User: My target is an ACT domain-containing protein from unclassified Candidatus Omnitrophota: MIKNVKLAKEIVVMAEHKPGVFAAVASVLADRGISMTAVSAQAAGGVGLINFVADEHLRACDLLRKKKMPYHENGVLLVEVDDKPGIFRKLTSILASKKINILNVYGSAVKTYESCLLVLSTDNNQKASVLLRNAI

My starting design is a 77-residue minibinder: MSLEEVKKRIERVLEKLEELAGKDDPRFRRKMRQFVRRFFEQQLGSDDPEYRDYDRETLEEHLKYFERLYEKLKRRR

Backbone model:
């Protein structure tokens, strides 16, 4: 079951892919009490791309700017779902029915309540948010 | 060095990084290309007051950041 849908933003950082570099990015945020609610990292050829959602987006951006760390932002959907079989098939079917492409997806488990937070990037986030809200 | 010259040098080093790091991974190369577009879009075309005050010193630090990353990748060859 889809429990909640929000339009939000993610942050993307490009960094060297070596031991300790991702921890350094996380430490910059943690030192100021900013949590990475969900994070996804990919790497090839010695370069890493870190996508994440912060619990305080504007503060996270201000901090990265002050630290002179280059970043960019993307619009995303935050979708809270019950962690049940077939939920991702349901999400993808709804979006496919209106020809909305998923460009990226990652998530975090919320163990206390057996729910999952999905971070979605699509080619039409506003339309996607309406469609998914209608399926709550 | 002018602000426009710094931006051009950042663009050039990011193109080099994309080519070198994404050589054998087309999907990752597309993600790097997206980073390049979004980074420059937000530096150049933003109406956000916070971005319009982005100074040359900050962009020079970004240039050093990406140049250092590129040099480290070259040494791994």
């Amino acid at each position: 079951m889809i429990k909640n849908v929000k339009l939000a933003k993610e942050i993307v950082v490009m960094a060297e892919h070596k031991p300790g570099v991702f921890a350094a990015v996380a430490s910059v945020l943690a030192d100021r009490g900013i949590s990475m609610t969900a994070v996804s990292a990919q790497a090839a050829g010695g370069v890493g791309l870190i996508n994440f959602v912060a619990d305080e987006h504007l503060r996270a951006c201000d901090l990265l700017r002050k630290k002179k760390m280059p970043y960019h932002e993307n619009g995303v959907l935050l979708v809270e779902v019950d962690d049940k079989p077939g939920i991702f098939r349901k999400l993808t079917s709804i979006l496919a029915s209106k020809k909305i492409n998923i460009l990226n997806v990652y998530g975090s488990a919320v163990k206390t309540y057996e729910s999952c937070l999905l971070v979605l990037s699509t080619d039409n986030n506003q339309k996607a948010s309406v469609l998914l809200r209608n399926a709550i | 060095m002018s602000l426009e010259e710094v931006k051009k040098r950042i663009e050039r080093v990011l193109e080099k990084l994309e080519e070198l790091a994404g050589k054998d991974d087309p999907r990752f190369r597309r993600k790097m290309r997206q980073f390049v577009r979004r980074f420059f879009e937000q530096q150049l075309g933003s109406d956000d007051p916070e971005y319009r005050d982005y100074d040359r010193e900050t962009l020079e630090e970004h240039l050093k950041y990406f140049e250092r990353l590129y040099e480290k990748l070259k040494r791994r060859r």

Where does it sit?

Model: Mainly across the target's strands. Binder helix 2 lays F28, M32 and F35 over a largely nonpolar patch that includes target V12, M14, V47 and L49. Helix 3 meets target E16, K68 and P70, and the loop between these helices reaches target R65. Every structure and binding outcome here comes from computation, not experiment.

User: How do F39->K and K72->I alter the way the binder recognises the target?

Model: Predicted recognition worsens, so the baseline remains the starting design. In helix 2, F39 rests against target P70, which lysine only grazes. In helix 3, isoleucine keeps contact with target E16 but loses K72's salt bridge. Either loss could be responsible.

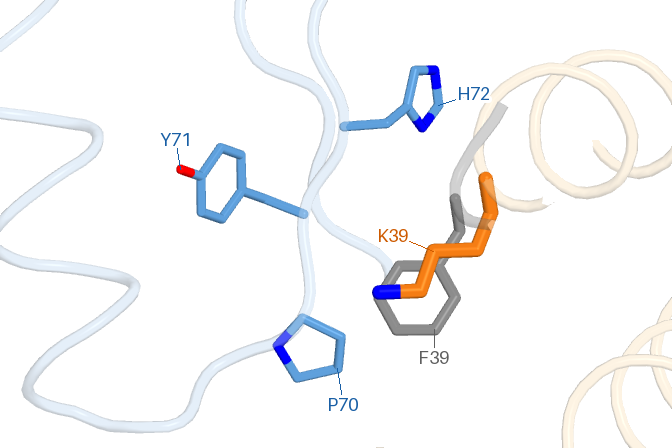
F39->K near target P70, Y71 and H72, with the old side chain gray, the new one orange and target residues blue. In every panel, a dashed line is a polar contact in that particular model; some don't hold up in repeat predictions, and the text doesn't count them.

User: Does R38->K make the binder stick better?

Model: No, predicted binding stays roughly where it was, and R38 is kept. Both side chains lie against target H72 from helix 2, but lysine lacks arginine's hydrogen bonds to target N74 and the E73 backbone. Those bonds appear to contribute little.

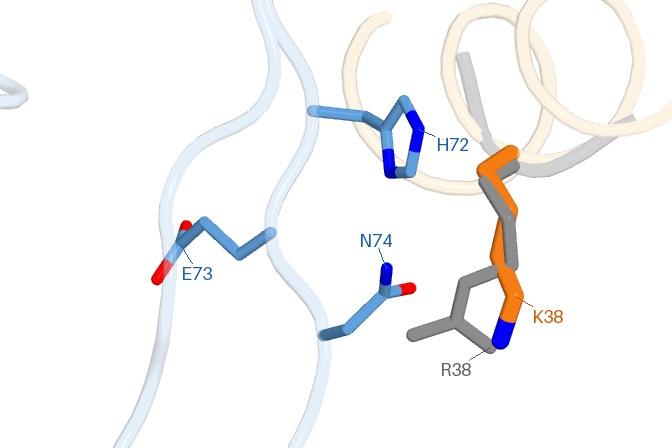
R38->K beside target H72, E73 and N74.

User: Do F35->M and Q42->F strengthen binding?

Model: No, modelled binding gets weaker, and neither helix 2 change is kept. Methionine retains target V12, M14 and H72 but loses V13 and L49. At binder position 42, phenylalanine gives up glutamine's hydrogen bond to the target E73 backbone and finds no lasting partner. The binder also shifts, and this candidate cannot separate the two effects.

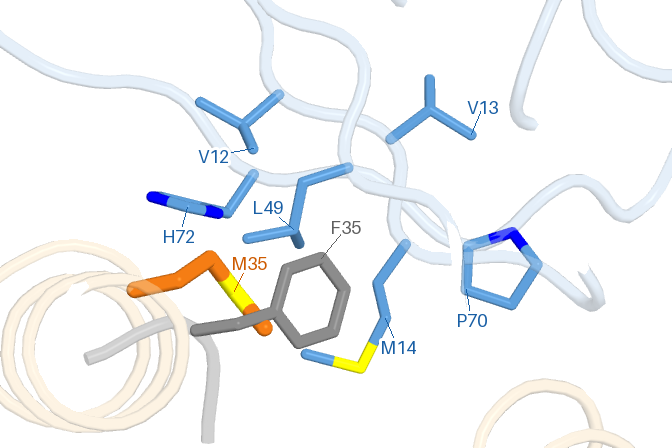
F35->M among target V12, V13, M14, L49, P70 and H72.

User: What do K31->R and D53->P do to recognition?

Model: Predicted recognition improves, and this candidate becomes the baseline. In helix 2, K31 simply leans on target Q42, whereas arginine's branched tip hydrogen-bonds to target Q42 and N51. In the loop, D53 has no stable contact, and proline just brushes target R65, though it may stiffen the backbone. Binder Q43 also gains a hydrogen bond to that arginine. The credit belongs to the pair.

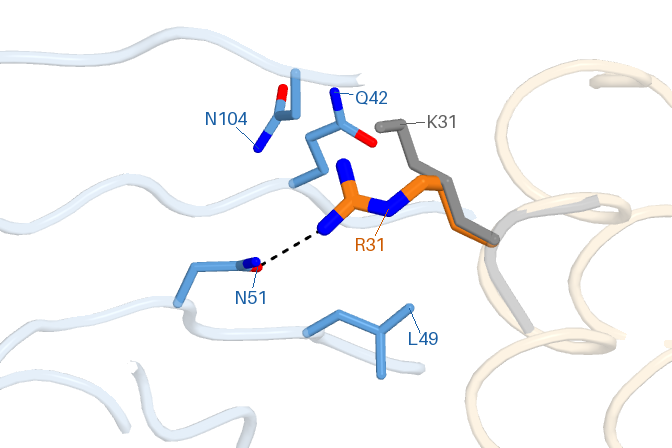
K31->R with target Q42, L49, N51 and N104.

User: Would H62->A with L69->N help the binder stick?

Model: No, predicted binding is far worse, so the baseline stands. In helix 3, H62 sits against target K68 and P70, and L69 against target E16. Alanine removes a ring and asparagine replaces a nonpolar side chain, plausibly undermining that packing. This candidate cannot be placed reliably on the target, so its new contacts are unknown.

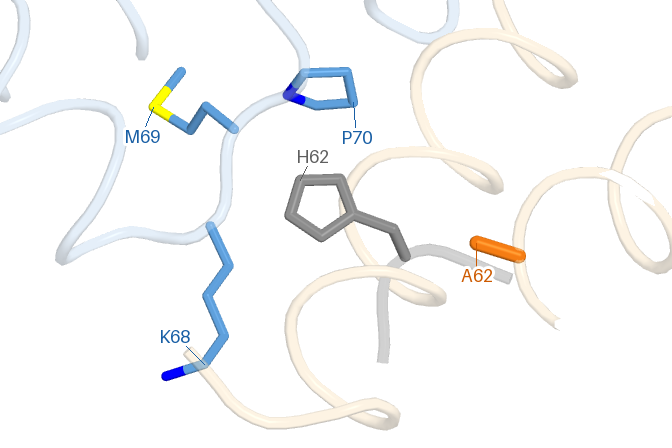
H62->A laid onto the earlier design's pose, near target K68, M69 and P70.

User: Is binding stronger with R31->V and Y65->R?

Model: No, computed binding stays about the same, and neither is adopted. Valine replaces R31's hydrogen bonds with packing against target Q42 and L49. Binder Y65, in helix 3, touches target P70 and bonds to the E16 backbone; arginine bonds instead to the backbone of target K67 and K68. The new contacts may compensate for the old, or one change may offset the other.

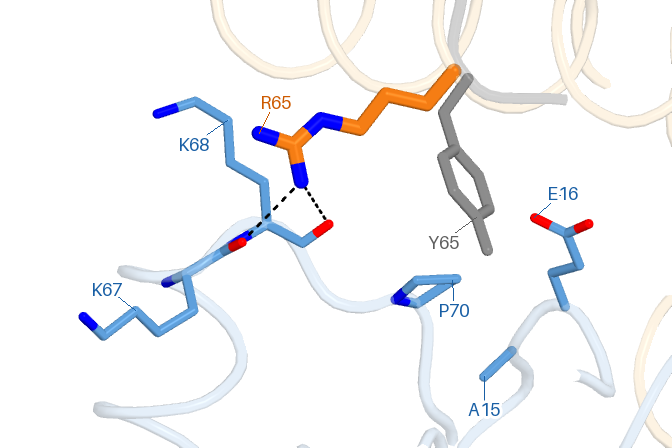
Y65->R with target A15, E16, K67, K68 and P70.

User: How do M32->V and R52->Q affect recognition?

Model: Predicted recognition worsens sharply, and both are dropped. Binder M32 reaches target M14, V47 and L49, while the shorter valine only skims M14 and L49. In the loop, glutamine loses R52's salt bridge to target D62 and its contacts with target R65. Lost packing and lost charge pairing could both matter.

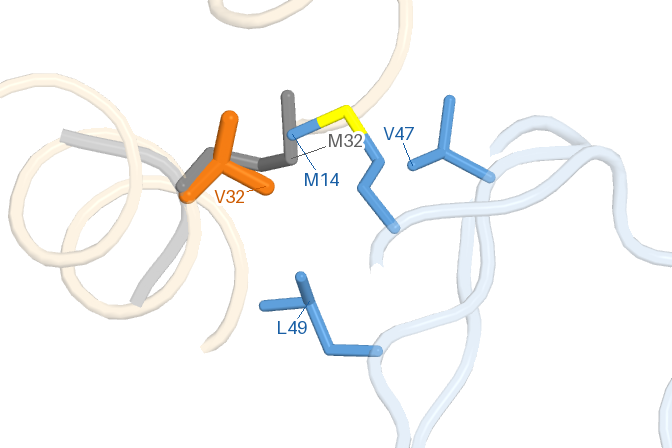
M32->V facing target M14, V47 and L49.

User: Does Q43->I give a better hold on the target?

Model: No, the expected hold is roughly unchanged, and Q43 stays. This helix 2 glutamine hydrogen-bonds to target R65 and the Y71 backbone, while isoleucine makes no persistent contact. Binder Q42 picks up a bond to that same backbone, which may cushion the loss.

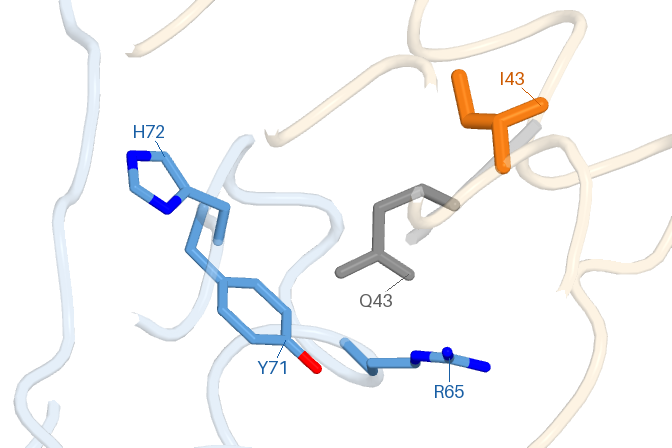
Q43->I near target R65, Y71 and H72.

User: Does F35->M alone strengthen binding?

Model: No, predicted binding gets much weaker, so F35 stays. Its ring touches target V12, V13, M14, L49, P70, Y71 and H72, of which methionine keeps M14, L49 and H72. A flexible nonpolar chain apparently cannot replace a broad ring spanning these strands.

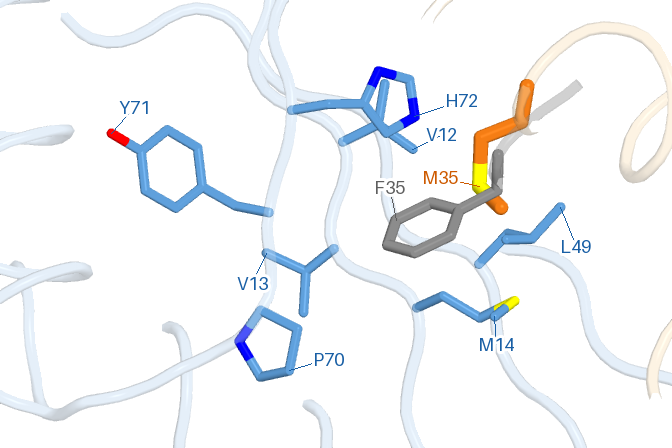
F35->M amid target V12, V13, M14, L49, P70, Y71 and H72.

User: How does F35->I alter recognition?

Model: Modelled recognition worsens greatly, and the baseline holds. Of the ring's partners, isoleucine reaches only target V12 and L49. The binder shifts, with R38 leaving target H72 and F39 leaving target P70, which suggests that the ring helps seat helix 2.

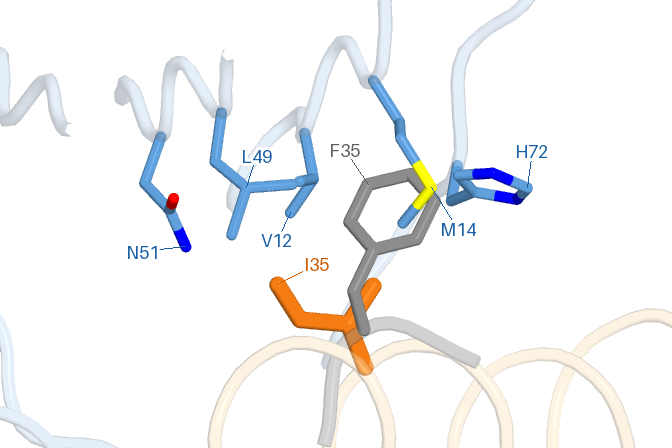
F35->I with target V12, M14, L49, N51 and H72, the old binder laid onto the new pose.

User: Do L17->R and E50->Y make the binder stick better?

Model: No, they make predicted binding far worse, and neither is kept. In helix 1, L17 lightly touches target M14; arginine has no regular target partner and may disturb nonpolar packing nearby. In the loop, tyrosine exchanges E50's salt bridge with target K9 for contact with target L58. Neither change is isolated.

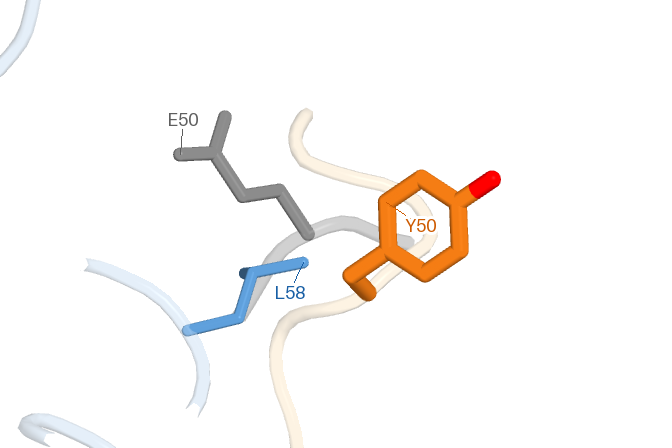
E50->Y beside target L58, the old binder laid onto the new pose.

User: Does Y65->M tighten binding?

Model: No, computed binding gets weaker, so Y65 remains. Methionine still meets target P70, but cannot reproduce tyrosine's hydrogen bond to the target E16 backbone. Since the earlier arginine candidate bonds to backbone and holds level, a hydrogen-bond donor may be useful here.

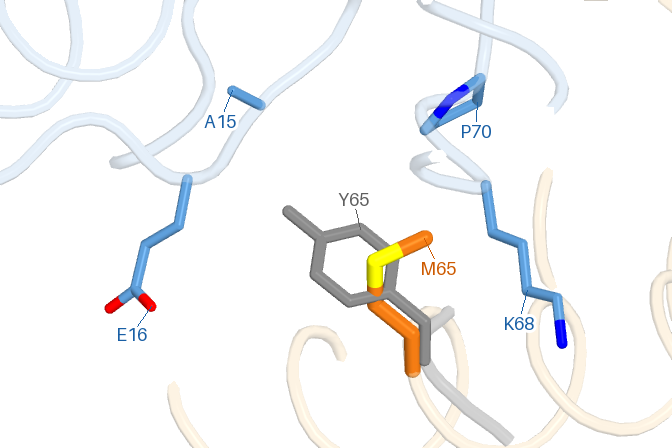
Y65->M near target A15, E16, K68 and P70.

User: What does Y54->L do to recognition?

Model: Predicted recognition improves, and L54 joins R31 and P53 in the baseline. Both tyrosine and leucine lie against target R65, so that contact does not explain the gain. The smaller residue may let the loop settle differently: binder L14 gains contact with target M14, and T58 hydrogen-bonds to target K68, although binder E61 loses its salt bridge to that lysine.

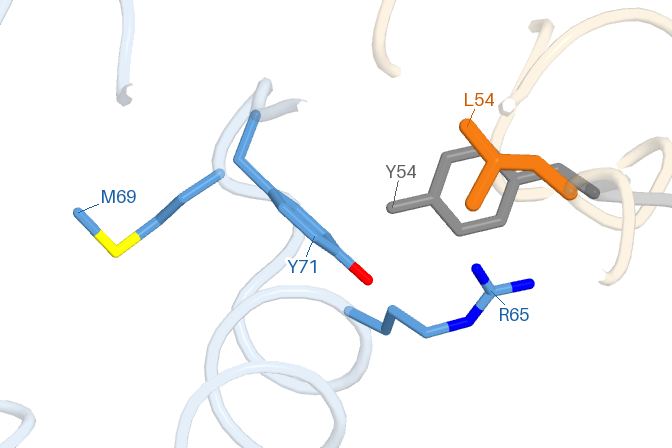
Y54->L with target R65, M69 and Y71.

User: Does the binder stick better with R37->K and Q43->H?

Model: No, expected binding stays roughly level, and the baseline is unchanged. Neither residue at helix 2 position 37 engages the target consistently. Histidine keeps Q43's hydrogen bond to the target Y71 backbone and rests against that residue, perhaps balancing the lost bond to target R65.

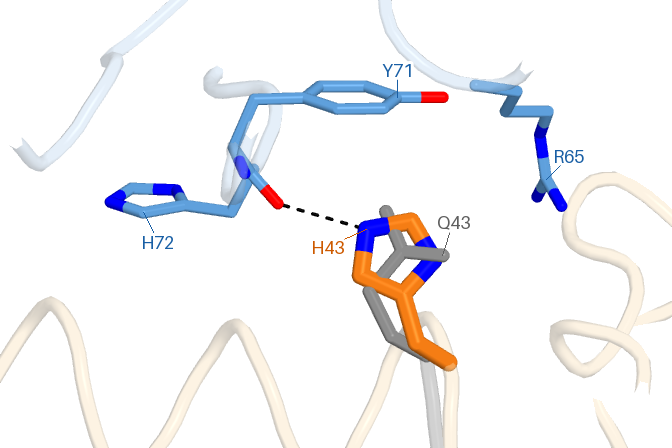
Q43->H beside target R65, Y71 and H72.

User: Does F35->I strengthen binding on this baseline?

Model: No, predicted binding again gets much weaker, and F35 is retained. Isoleucine keeps only target V12 and L49, while binder R31 loses its bond to target N51 and R38 leaves target H72. The short, branched side chain seems unable to cover the patch with either loop sequence.

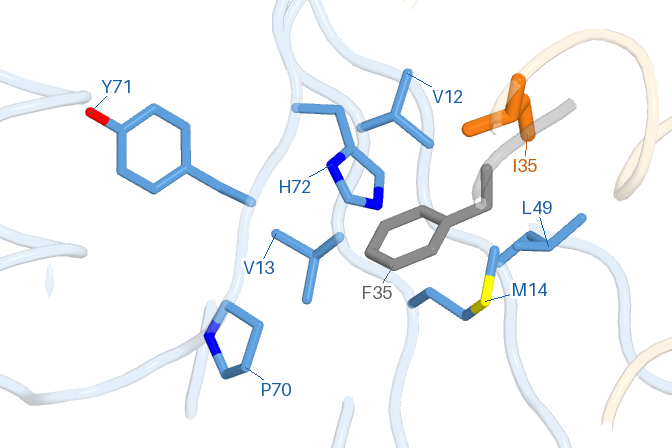
F35->I among target V12, V13, M14, L49, P70, Y71 and H72.

User: How do M32->V and R76->L alter recognition?

Model: Modelled recognition worsens greatly, so neither is carried forward. Valine again loses target V47 and scarcely reaches M14 and L49, and binder L14 and F66 also lose target M14. Neither residue at helix 3 position 76 holds a target contact. That points toward M32->V, though no candidate tests it alone.

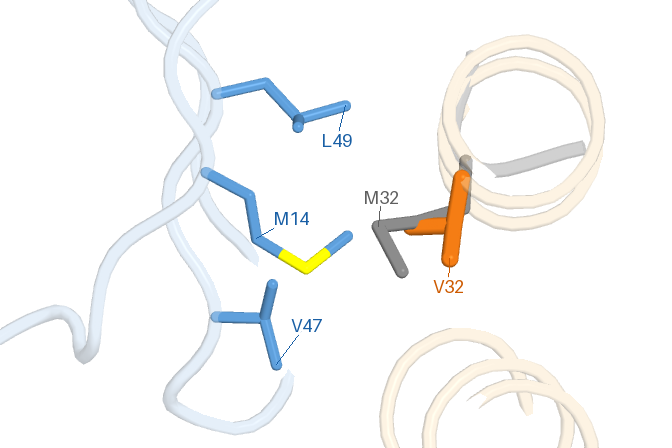
M32->V against target M14, V47 and L49.

User: Which design comes out best overall?

Model: The one carrying K31->R, D53->P and Y54->L, which has a confidently modelled interface and is predicted to bind far better than the start: MSLEEVKKRIERVLEKLEELAGKDDPRFRRRMRQFVRRFFEQQLGSDDPEYRPLDRETLEEHLKYFERLYEKLKRRR

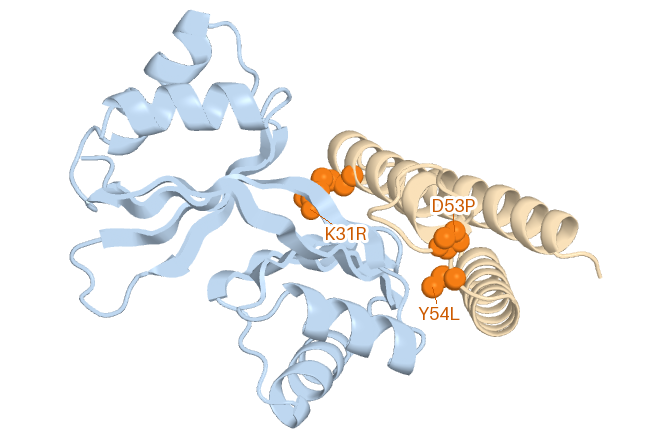
The whole final complex, with the target pale blue, the binder pale orange and side chains that differ from the start as orange spheres.

User: What does this target want from a binder?

Model: The predictions favor broad nonpolar coverage around target V12, M14, V47 and L49. The clearest preference is for phenylalanine at binder position 35, probably supported by a long side chain such as methionine at 32. Binder F28 covers the neighbouring surface but is untested. Paired changes suggest keeping binder F39 and H62 against target P70, and L69 against target E16.

Around that core, they favor leucine over tyrosine at binder position 54, arginine at 31 together with proline at 53, and probably a hydrogen-bond donor at 65. Binder positions 38 and 43 tolerate the replacements tried. They argue against shrinking the core side chains and, less certainly, against making packing residues polar or giving up the binder's salt bridges.